Shaping an antibody to a thioredoxin domain

The site on this thioredoxin domain-containing protein from the Burkholderia cepacia complex poses a mixed chemical problem. Hydrophobic side chains lie beside arginines and exposed backbone groups, so a binder has to bury grease without stranding charges or hydrogen-bonding partners. All structures and outcomes here are computed, not measured in an assay.

The target: MLKVESPAQLSGQVLTASKALLFLTKPGCPESPVVKDRLERIAGRNSSLVIAMADMSRVPGLATVLKVSQSPTVVLFRRGQRISELTGRMTGMQIQALVDSVHW

The starting antibody Fv: VH: EVQLVESGGDLVKPGGSLKLSCAASRFYFILSKMSWVRQTPDKRLEWVATILYNGSKKYYPDSVKGRFTISRDNAKNTLYLQMSSLRSEDTAMYYCARNLFSNIDYWGQGTSVTVSS VL: DVVMTQTPLSLPVSLGDQASISCRSSQSLTLSNGNSFLHWYLQKPGQSPKVLMYKASNRASGVSDRFSGSGSGTDFTLKISRVEAEDLGVYFCSQTLDIRITFGAGTKLELK

Modelled complex:
């Protein structure tokens, strides 16, 4: 899982991918460890899927530019296009359905 | 607020070349795909080019492919359109456009290009 | 390319009227998750286009709640509940389903 620590990393390593999940979290979010584990399992089944994590408190302005205020949030991008997202409690099935919503 | 300011539009003869610039400010330029869209004299809008974040990929419709080149300088927050082999049908107002994630959400004021003998 | 067809091309109204503009695409703009990559722009006289609605039904920042968007698949509608003078201009629909962007021909909203 890529760790995004700057806007340059987000653009160069995540938003250029054909399919990517960006996991947005904040310190102390109780759901984040579970979501992280689910994302790693999904990535293990999807070799073309880039998965990345960003702590919104450590990347200034990121929450504002993405218009995301809640943790956890998982955003699906296709070639930098924001396709869909999940916020709050989410199951592995919901995350997989998000990935499957764009097959090409 | 997001600002996009185009420049470089001019009157040129067919076969000529012209380079447009767009100065961008007040947003993370590197997090935006950038596009050029033109409005022809009949008021129709036509997408002309898109460039991805670090300039690695560029996309064009067939009408301009091979004649136009989009580029960006992320250190200067500047977008460019190099136009060559200009034709009368390239006459239009050229808009710089921010393509943030899902759609074009900001347009500049435009710069006018006229191709006439 | 995805063809976008707007109707009507000209829409004469009186202030206070309701107005409805249709946009039809040559292929579905709606993904299996229900998101539609159809957007609306308003170009007021002498100005550049500005985003009005994105993803079919979401109002852009600062846009009056008199505007609403609906539809899915290939058929989309923009509605104005009470036309005001500031609403006059040309409305364009646009799609961004893939990297290639296409626009409708525009609908001119003008006074009778």
């Amino acid at each position: 899982m890529l760790k995004v620590e700057s806007p340059a990393q987000l653009s160069g390593q995540v938003l250029t991918a054909s399919k990517a999940l960006l996991f947005l979290t904040k310190p102390g979010c109780p759901e984040s460890p579970v979501v992280k584990d689910r994302l790693e399992r999904i990535a293990g089944r999807n070799s073309s899927l880039v998965i990345a994590m960003a702590d919104m408190s450590r990347v200034p302005g990121l929450a504002t530019v993405l218009k995301v205020s809640q943790s956890p949030t998982v955003v699906l991008f296709r070639r930098g296009q924001r396709i869909s997202e999940l916020t709050g409690r989410m199951t592995g099935m919901q995350i997989q359905a998000l990935v499957d919503s764009v097959h090409w | 607020e997001v600002q996009l300011v185009e420049s470089g539009g001019d009157l040129v003869k067919p076969g000529g070349s012209l380079k447009l610039s767009c100065a961008a400010s007040r947003f993370y330029f590197i997090l935006s795909k950038m596009s050029w869209v033109r409005q022809t004299p009949d008021k129709r809008l036509e997408w002309v080019a898109t460039i991805l974040y670090n300039g690695s990929k560029k996309y064009y419709p067939d009408s301009v492919k091979g004649r136009f080149t989009i580029s960006r300088d992320n250190a200067k927050n500047t977008l460019y359109l190099q136009m060559s082999s200009l034709r009368s049908e390239d006459t239009a107002m050229y808009y710089c456009a921010r393509n943030l994630f899902s759609n074009i959400d900001y347009w500049g004021q435009g710069t006018s290009v006229t191709v006439s003998s | 390319d995805v063809v976008m067809t707007q109707t009507p091309l000209s829409l004469p109204v009186s202030l206070g009227d309701q107005a409805s503009i249709s946009c039809r695409s040559s292929q579905s703009l709606t993904l299996s998750n229900g998101n539609s990559f159809l957007h609306w722009y308003l170009q007021k006289p002498g100005q550049s286009p500005k985003v009005l609605m994105y993803k079919a039904s979401n109002r852009a920042s600062g846009v009056s709640d008199r505007f609403s968007g609906s539809g899915s698949g290939t058929d989309f509608t923009l509605k104005i509940s009470r036309v005001e003078a500031e609403d006059l201009g040309v409305y364009f629909c646009s799609q961004t389903l893939d990297i290639r962007i296409t626009f409708g021909a525009g609908t001119k909203l003008e006074l009778k």

Numbering runs sequentially along each chain. Antibody residues are marked heavy or light, and unmarked residues are the target's. Each step makes one or two swaps in the incumbent, the best design so far, and is judged against it.

Suppose light S32T is introduced in CDR-L1: what happens to binding? It is predicted to stay put. The serine hydrogen-bonds to the backbone of S101, whereas threonine only grazes S101 and H103. That bond seems dispensable, and the starting design remains the incumbent.

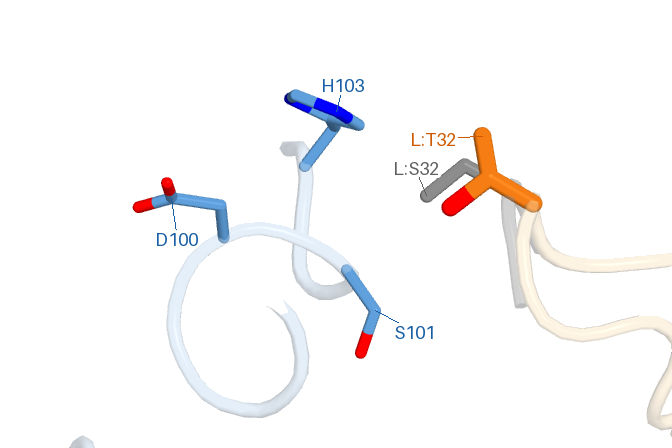
Light S32T near D100, S101 and H103, with the old side chain gray, the new one orange and target residues blue. Only one of the repeated predictions is pictured each time, with dashes for its possible hydrogen bonds; a bond that most other predictions lack is treated as absent in the text.

Do heavy Y53P in CDR-H2 and light I99L in CDR-L3 weaken or strengthen binding? They strengthen it in the model, and both carry forward. The tyrosine lies against S11, L15 and G80 and bonds to the G80 backbone; proline touches only L15. Neighbours fill in: heavy K33 bonds to the G80 backbone, heavy L31 reaches L15 and heavy N54 meets T16. Light L99 also rests on R79, which isoleucine scarcely reaches. Losing the bulky ring may let the loops settle closer, though either swap could be responsible.

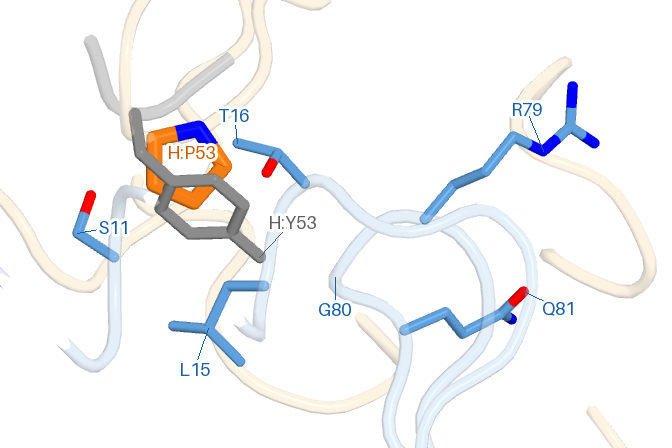
Heavy Y53P with S11, L15, T16, R79, G80 and Q81.

Is heavy P53H with light F37Q, in CDR-L1, likely to strengthen binding? No, it probably weakens it greatly. Histidine adds hydrogen bonds to T16 and the S11 backbone, but glutamine keeps no steady contact where light F37 covers Q81 and I83. The backbone bond between heavy F101 and R82 disappears, as does the bond from heavy K33 to G80. New polar contacts apparently cannot pay for a looser hold on the strand around R82.

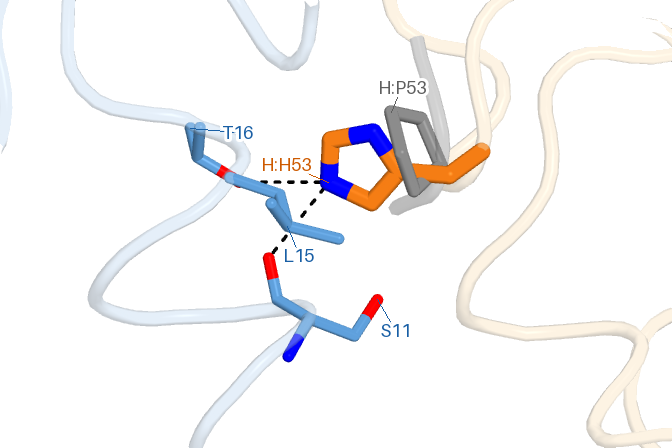
Heavy P53H beside S11, L15 and T16.

Are heavy S102R in CDR-H3 and light N35H in CDR-L1 likely to be harmful? Yes, the predicted harm is large. Heavy S102 bonds to the R82 backbone, while arginine brings a positive charge close to R82's own. Light H35 trades the asparagine's bond to the I83 backbone for one to S84, which light N33 loses. Repulsion and the lost backbone bonds are both plausible causes.

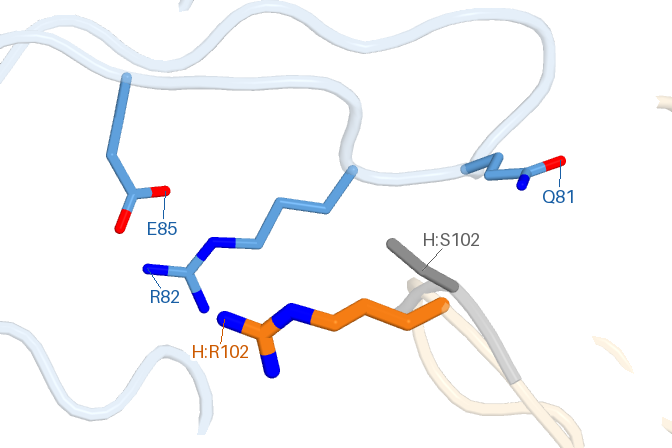
Heavy S102R near Q81, R82 and E85.

Is the interaction likely to be reinforced by heavy F101S, in CDR-H3, with light F37V? No, it is likely to be badly undermined. Heavy F101 sits against L66 and R82 and pairs backbones with R82, while light F37 covers Q81 and I83. With both rings gone, the model cannot place the antibody with confidence. The smaller side chains presumably leave too little surface to bury.

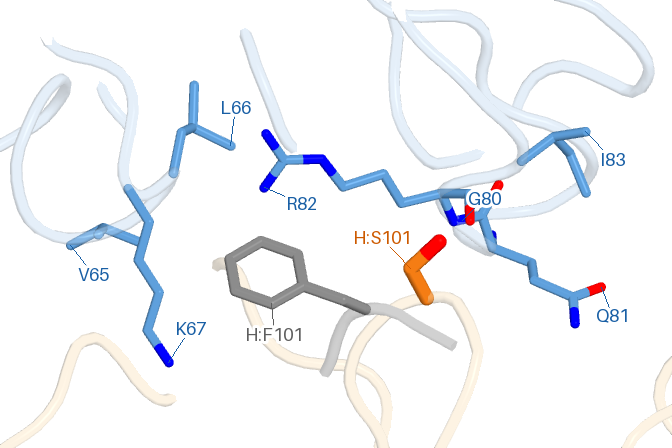
Heavy F101S, laid onto the earlier design's pose, with V65, L66, K67 and R82.

Does the variant with light F37Y and light L97M, the latter in CDR-L3, bind less or more avidly than the incumbent? Much less avidly, by prediction. Tyrosine bonds to the I83 backbone in place of phenylalanine's packing on Q81 and I83. Light L97 only brushes R78, Q81 and W104, and methionine brushes Q81 alone. Since that contact is faint to begin with, suspicion falls on the added hydroxyl, without proof.

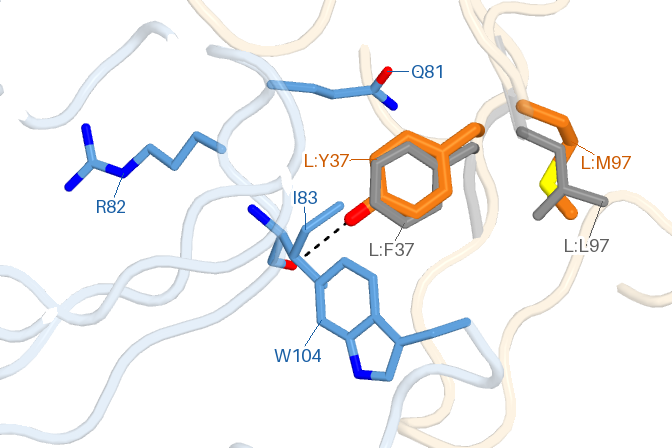
Light F37Y and light L97M with Q81, R82, I83 and W104.

What happens to binding with heavy L31M in CDR-H1 and light L31I in CDR-L1? The model leaves it about level, so neither is kept. Heavy L31 nestles among P7, L10, S11 and L15; methionine holds P7 and L10 and reaches V65 instead. Light I31 meets S101 where leucine meets I83 and W104. Both positions stay hydrophobic, which may be why the reshuffled contacts serve equally well.

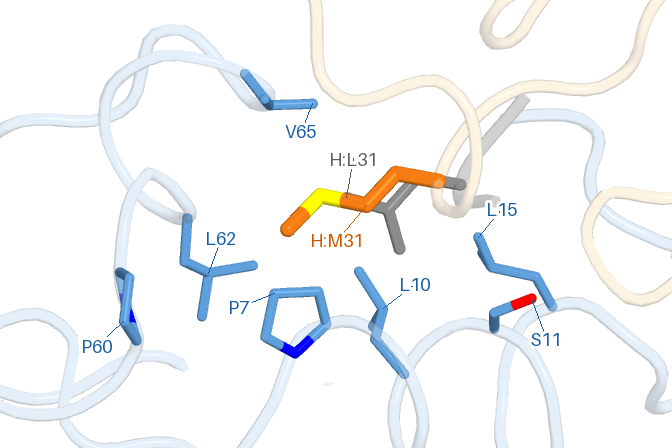
Heavy L31M among P7, L10, S11, L15 and V65.

Does heavy L31N weaken or strengthen binding? It weakens predicted binding sharply. Leucine's fit against P7, L10, S11 and L15 gives way to a complex with no reliable arrangement. Asparagine is close to leucine in size but polar, so this lone swap suggests that the helical patch needs a greasy partner. An amide buried there would shed water and get little in return.

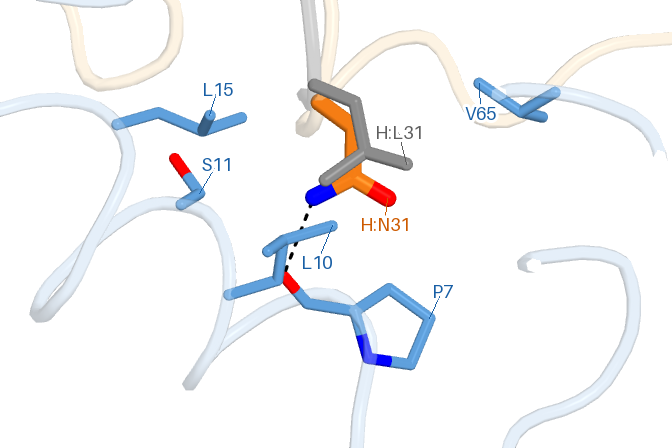
Heavy L31N with P7, L10, S11, L15 and V65.

Is light S32Y likely to strengthen binding? No, it is probably neutral. In the incumbent, serine hardly reaches S101, whereas tyrosine lies against H103 and W104 and forms a backbone-to-backbone bond with H103. The richer contacts do not explain the flat result, and the swap is dropped. With threonine also neutral, this position looks peripheral.

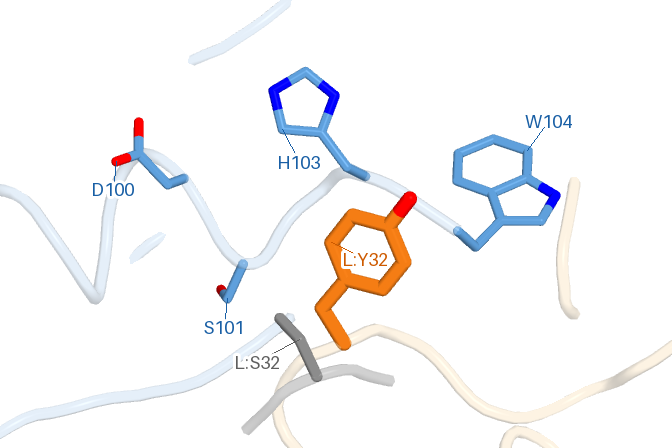
Light S32Y beside D100, S101, H103 and W104.

Is heavy S102D likely to be harmful? No, it is likely beneficial, and this design becomes the incumbent. Serine's bond to the R82 backbone is replaced by packing and a salt bridge with R82. Light K55 now lies near that arginine too, a like charge that the aspartate may help offset. The gain belongs to this swap alone, and charge pairing would also account for the poor showing of the variant with arginine here.

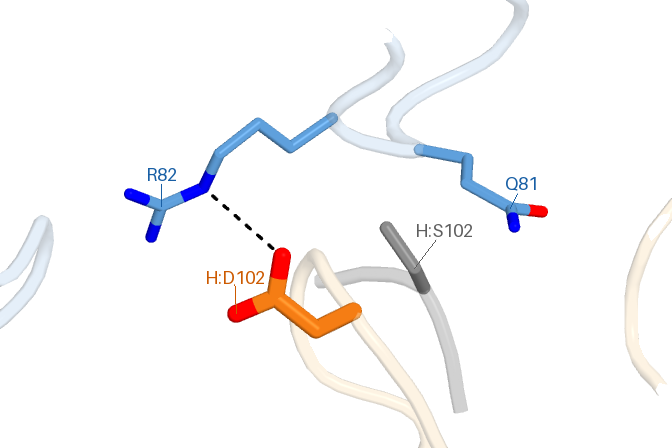
Heavy S102D with Q81 and R82.

Is the interaction likely to be reinforced by heavy P53W with light F37H? No, it is likely to be severely undermined. The contacts of heavy P53 with L15 and of light F37 with Q81 and I83 give way to a model with no trustworthy placement. Tryptophan may crowd the helix, and histidine may be too polar a cover for I83, but the effects cannot be separated.

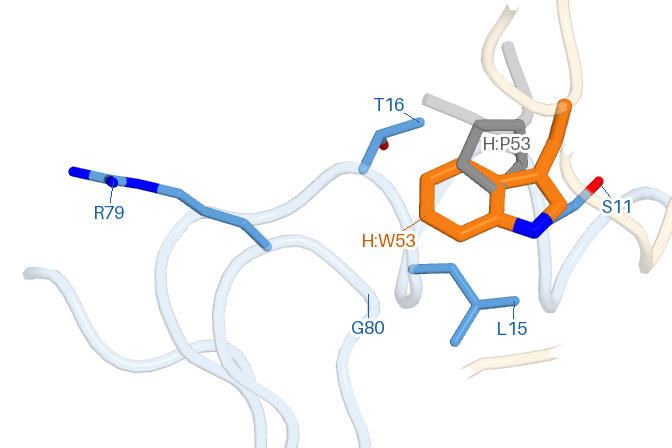
Heavy P53W near S11, L15, T16, R79 and G80.

Does the variant with heavy K33R in CDR-H1 and light I101L in CDR-L3 bind less or more avidly? About equally avidly in the model, so the incumbent stands. Lysine's bond to the G80 backbone becomes arginine's packing against G80 and Q81, apparently an even trade. Neither residue at light 101 keeps steady contact with the target.

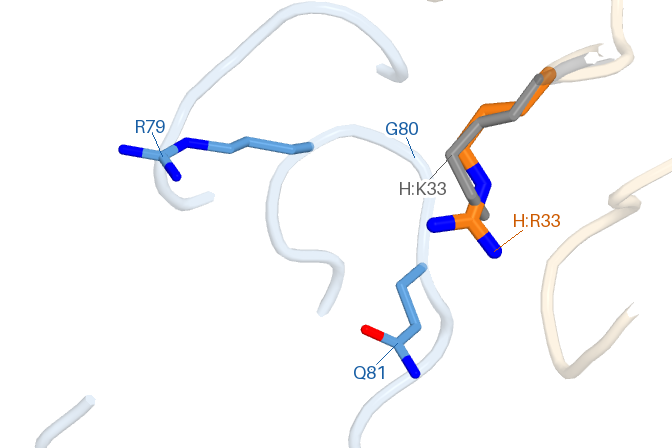
Heavy K33R with R79, G80 and Q81.

Suppose heavy L100R, in CDR-H3, comes in with light F37Y: what happens to binding? It is predicted to fall steeply. Heavy L100 skims V65, and arginine skims V65 and G80, adding positive charge near an arginine-rich stretch. Tyrosine keeps the Q81 contact but exchanges packing on I83 for bonds to the R82 and I83 backbones. Both variants with this tyrosine fare badly, which hints that the plain ring suits I83 better.

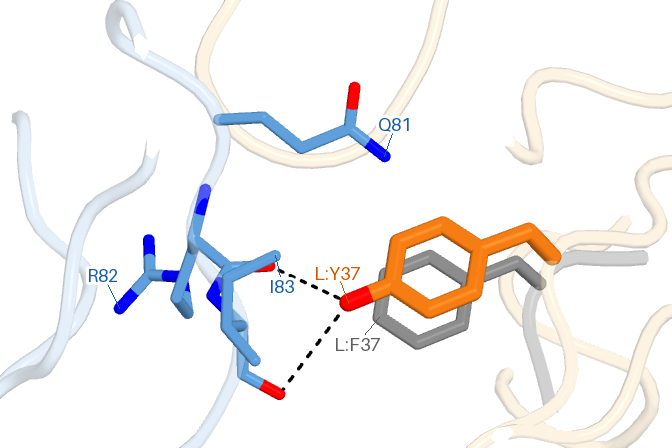
Light F37Y beside Q81, R82 and I83.

Do heavy L31Y and heavy F101E weaken or strengthen binding? They weaken it greatly in the model. Tyrosine keeps P7 but leaves L10, S11 and L15 for S6, G61 and L62, while heavy Y28 and heavy I30 lose contacts with P7, P60 and A8. Glutamate forms a salt bridge with R82, at the cost of heavy F101's backbone bond and its packing, in this incumbent, on L15, V65, L66 and F77. A charge pair seems a poor substitute for that hydrophobic seat, though the tyrosine may share the blame.

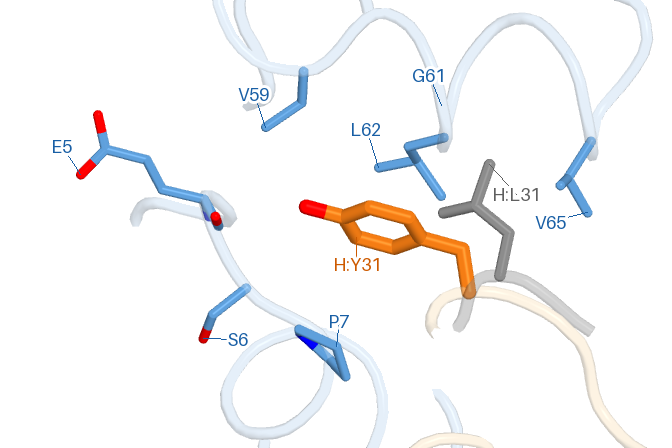
Heavy L31Y, with the old binder laid onto the new pose, near S6, P7, G61, L62 and V65.

Is heavy K33N with heavy P53S likely to strengthen binding? Yes, that is the prediction, and both are kept. Asparagine bonds to the backbone of R79 where lysine bonds to that of G80, and serine exchanges proline's contact with L15 for a hydrogen bond to S11. Light D98 gains a salt bridge with R78, light K55 bonds to the R82 backbone, and light L99 meets Q81 as light F37 leaves it. Compact polar side chains may allow a closer fit overall, but neither swap can be credited alone.

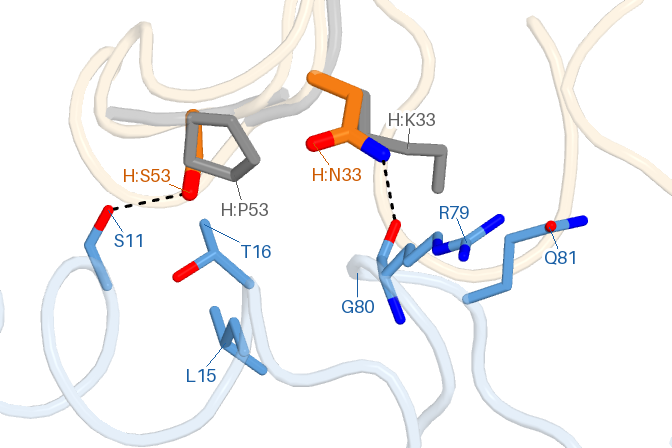
Heavy K33N and heavy P53S with S11, L15, T16, R79, G80 and Q81.

This design is the overall best, with a confidently modelled interface and far better predicted binding than the start. It carries heavy K33N, heavy Y53S, heavy S102D and light I99L.

Its sequence: VH: EVQLVESGGDLVKPGGSLKLSCAASRFYFILSNMSWVRQTPDKRLEWVATILSNGSKKYYPDSVKGRFTISRDNAKNTLYLQMSSLRSEDTAMYYCARNLFDNIDYWGQGTSVTVSS VL: DVVMTQTPLSLPVSLGDQASISCRSSQSLTLSNGNSFLHWYLQKPGQSPKVLMYKASNRASGVSDRFSGSGSGTDFTLKISRVEAEDLGVYFCSQTLDLRITFGAGTKLELK

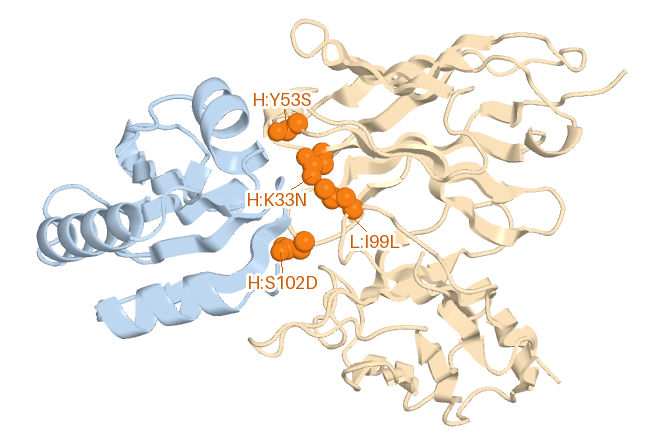
The final complex, target pale blue and binder pale orange, with side chains that differ from the start as orange spheres.

The predictions favor a binder that covers the target's hydrophobic patches and pairs with its exposed strand. Heavy 31 wants leucine, or perhaps methionine, against P7 and L10. Phenylalanine suits heavy 101, against L15, V65, L66 and F77, and light 37, against I83. Every variant replacing either ring does far worse, although each carries a second swap.

Around these anchors, the models favor aspartate at heavy 102 facing R82 and, less certainly, a small residue at heavy 53, asparagine at heavy 33 and leucine at light 99. The best design also keeps hydrogen bonds to the backbone of R79, Q81, R82 and I83, while light 32 tolerates variety. The predictions argue against polar replacements for the anchors, large rings at heavy 53 and added arginines in CDR-H3. Above all, they discourage giving up hydrophobic packing for an extra hydrogen bond or salt bridge at the anchor positions.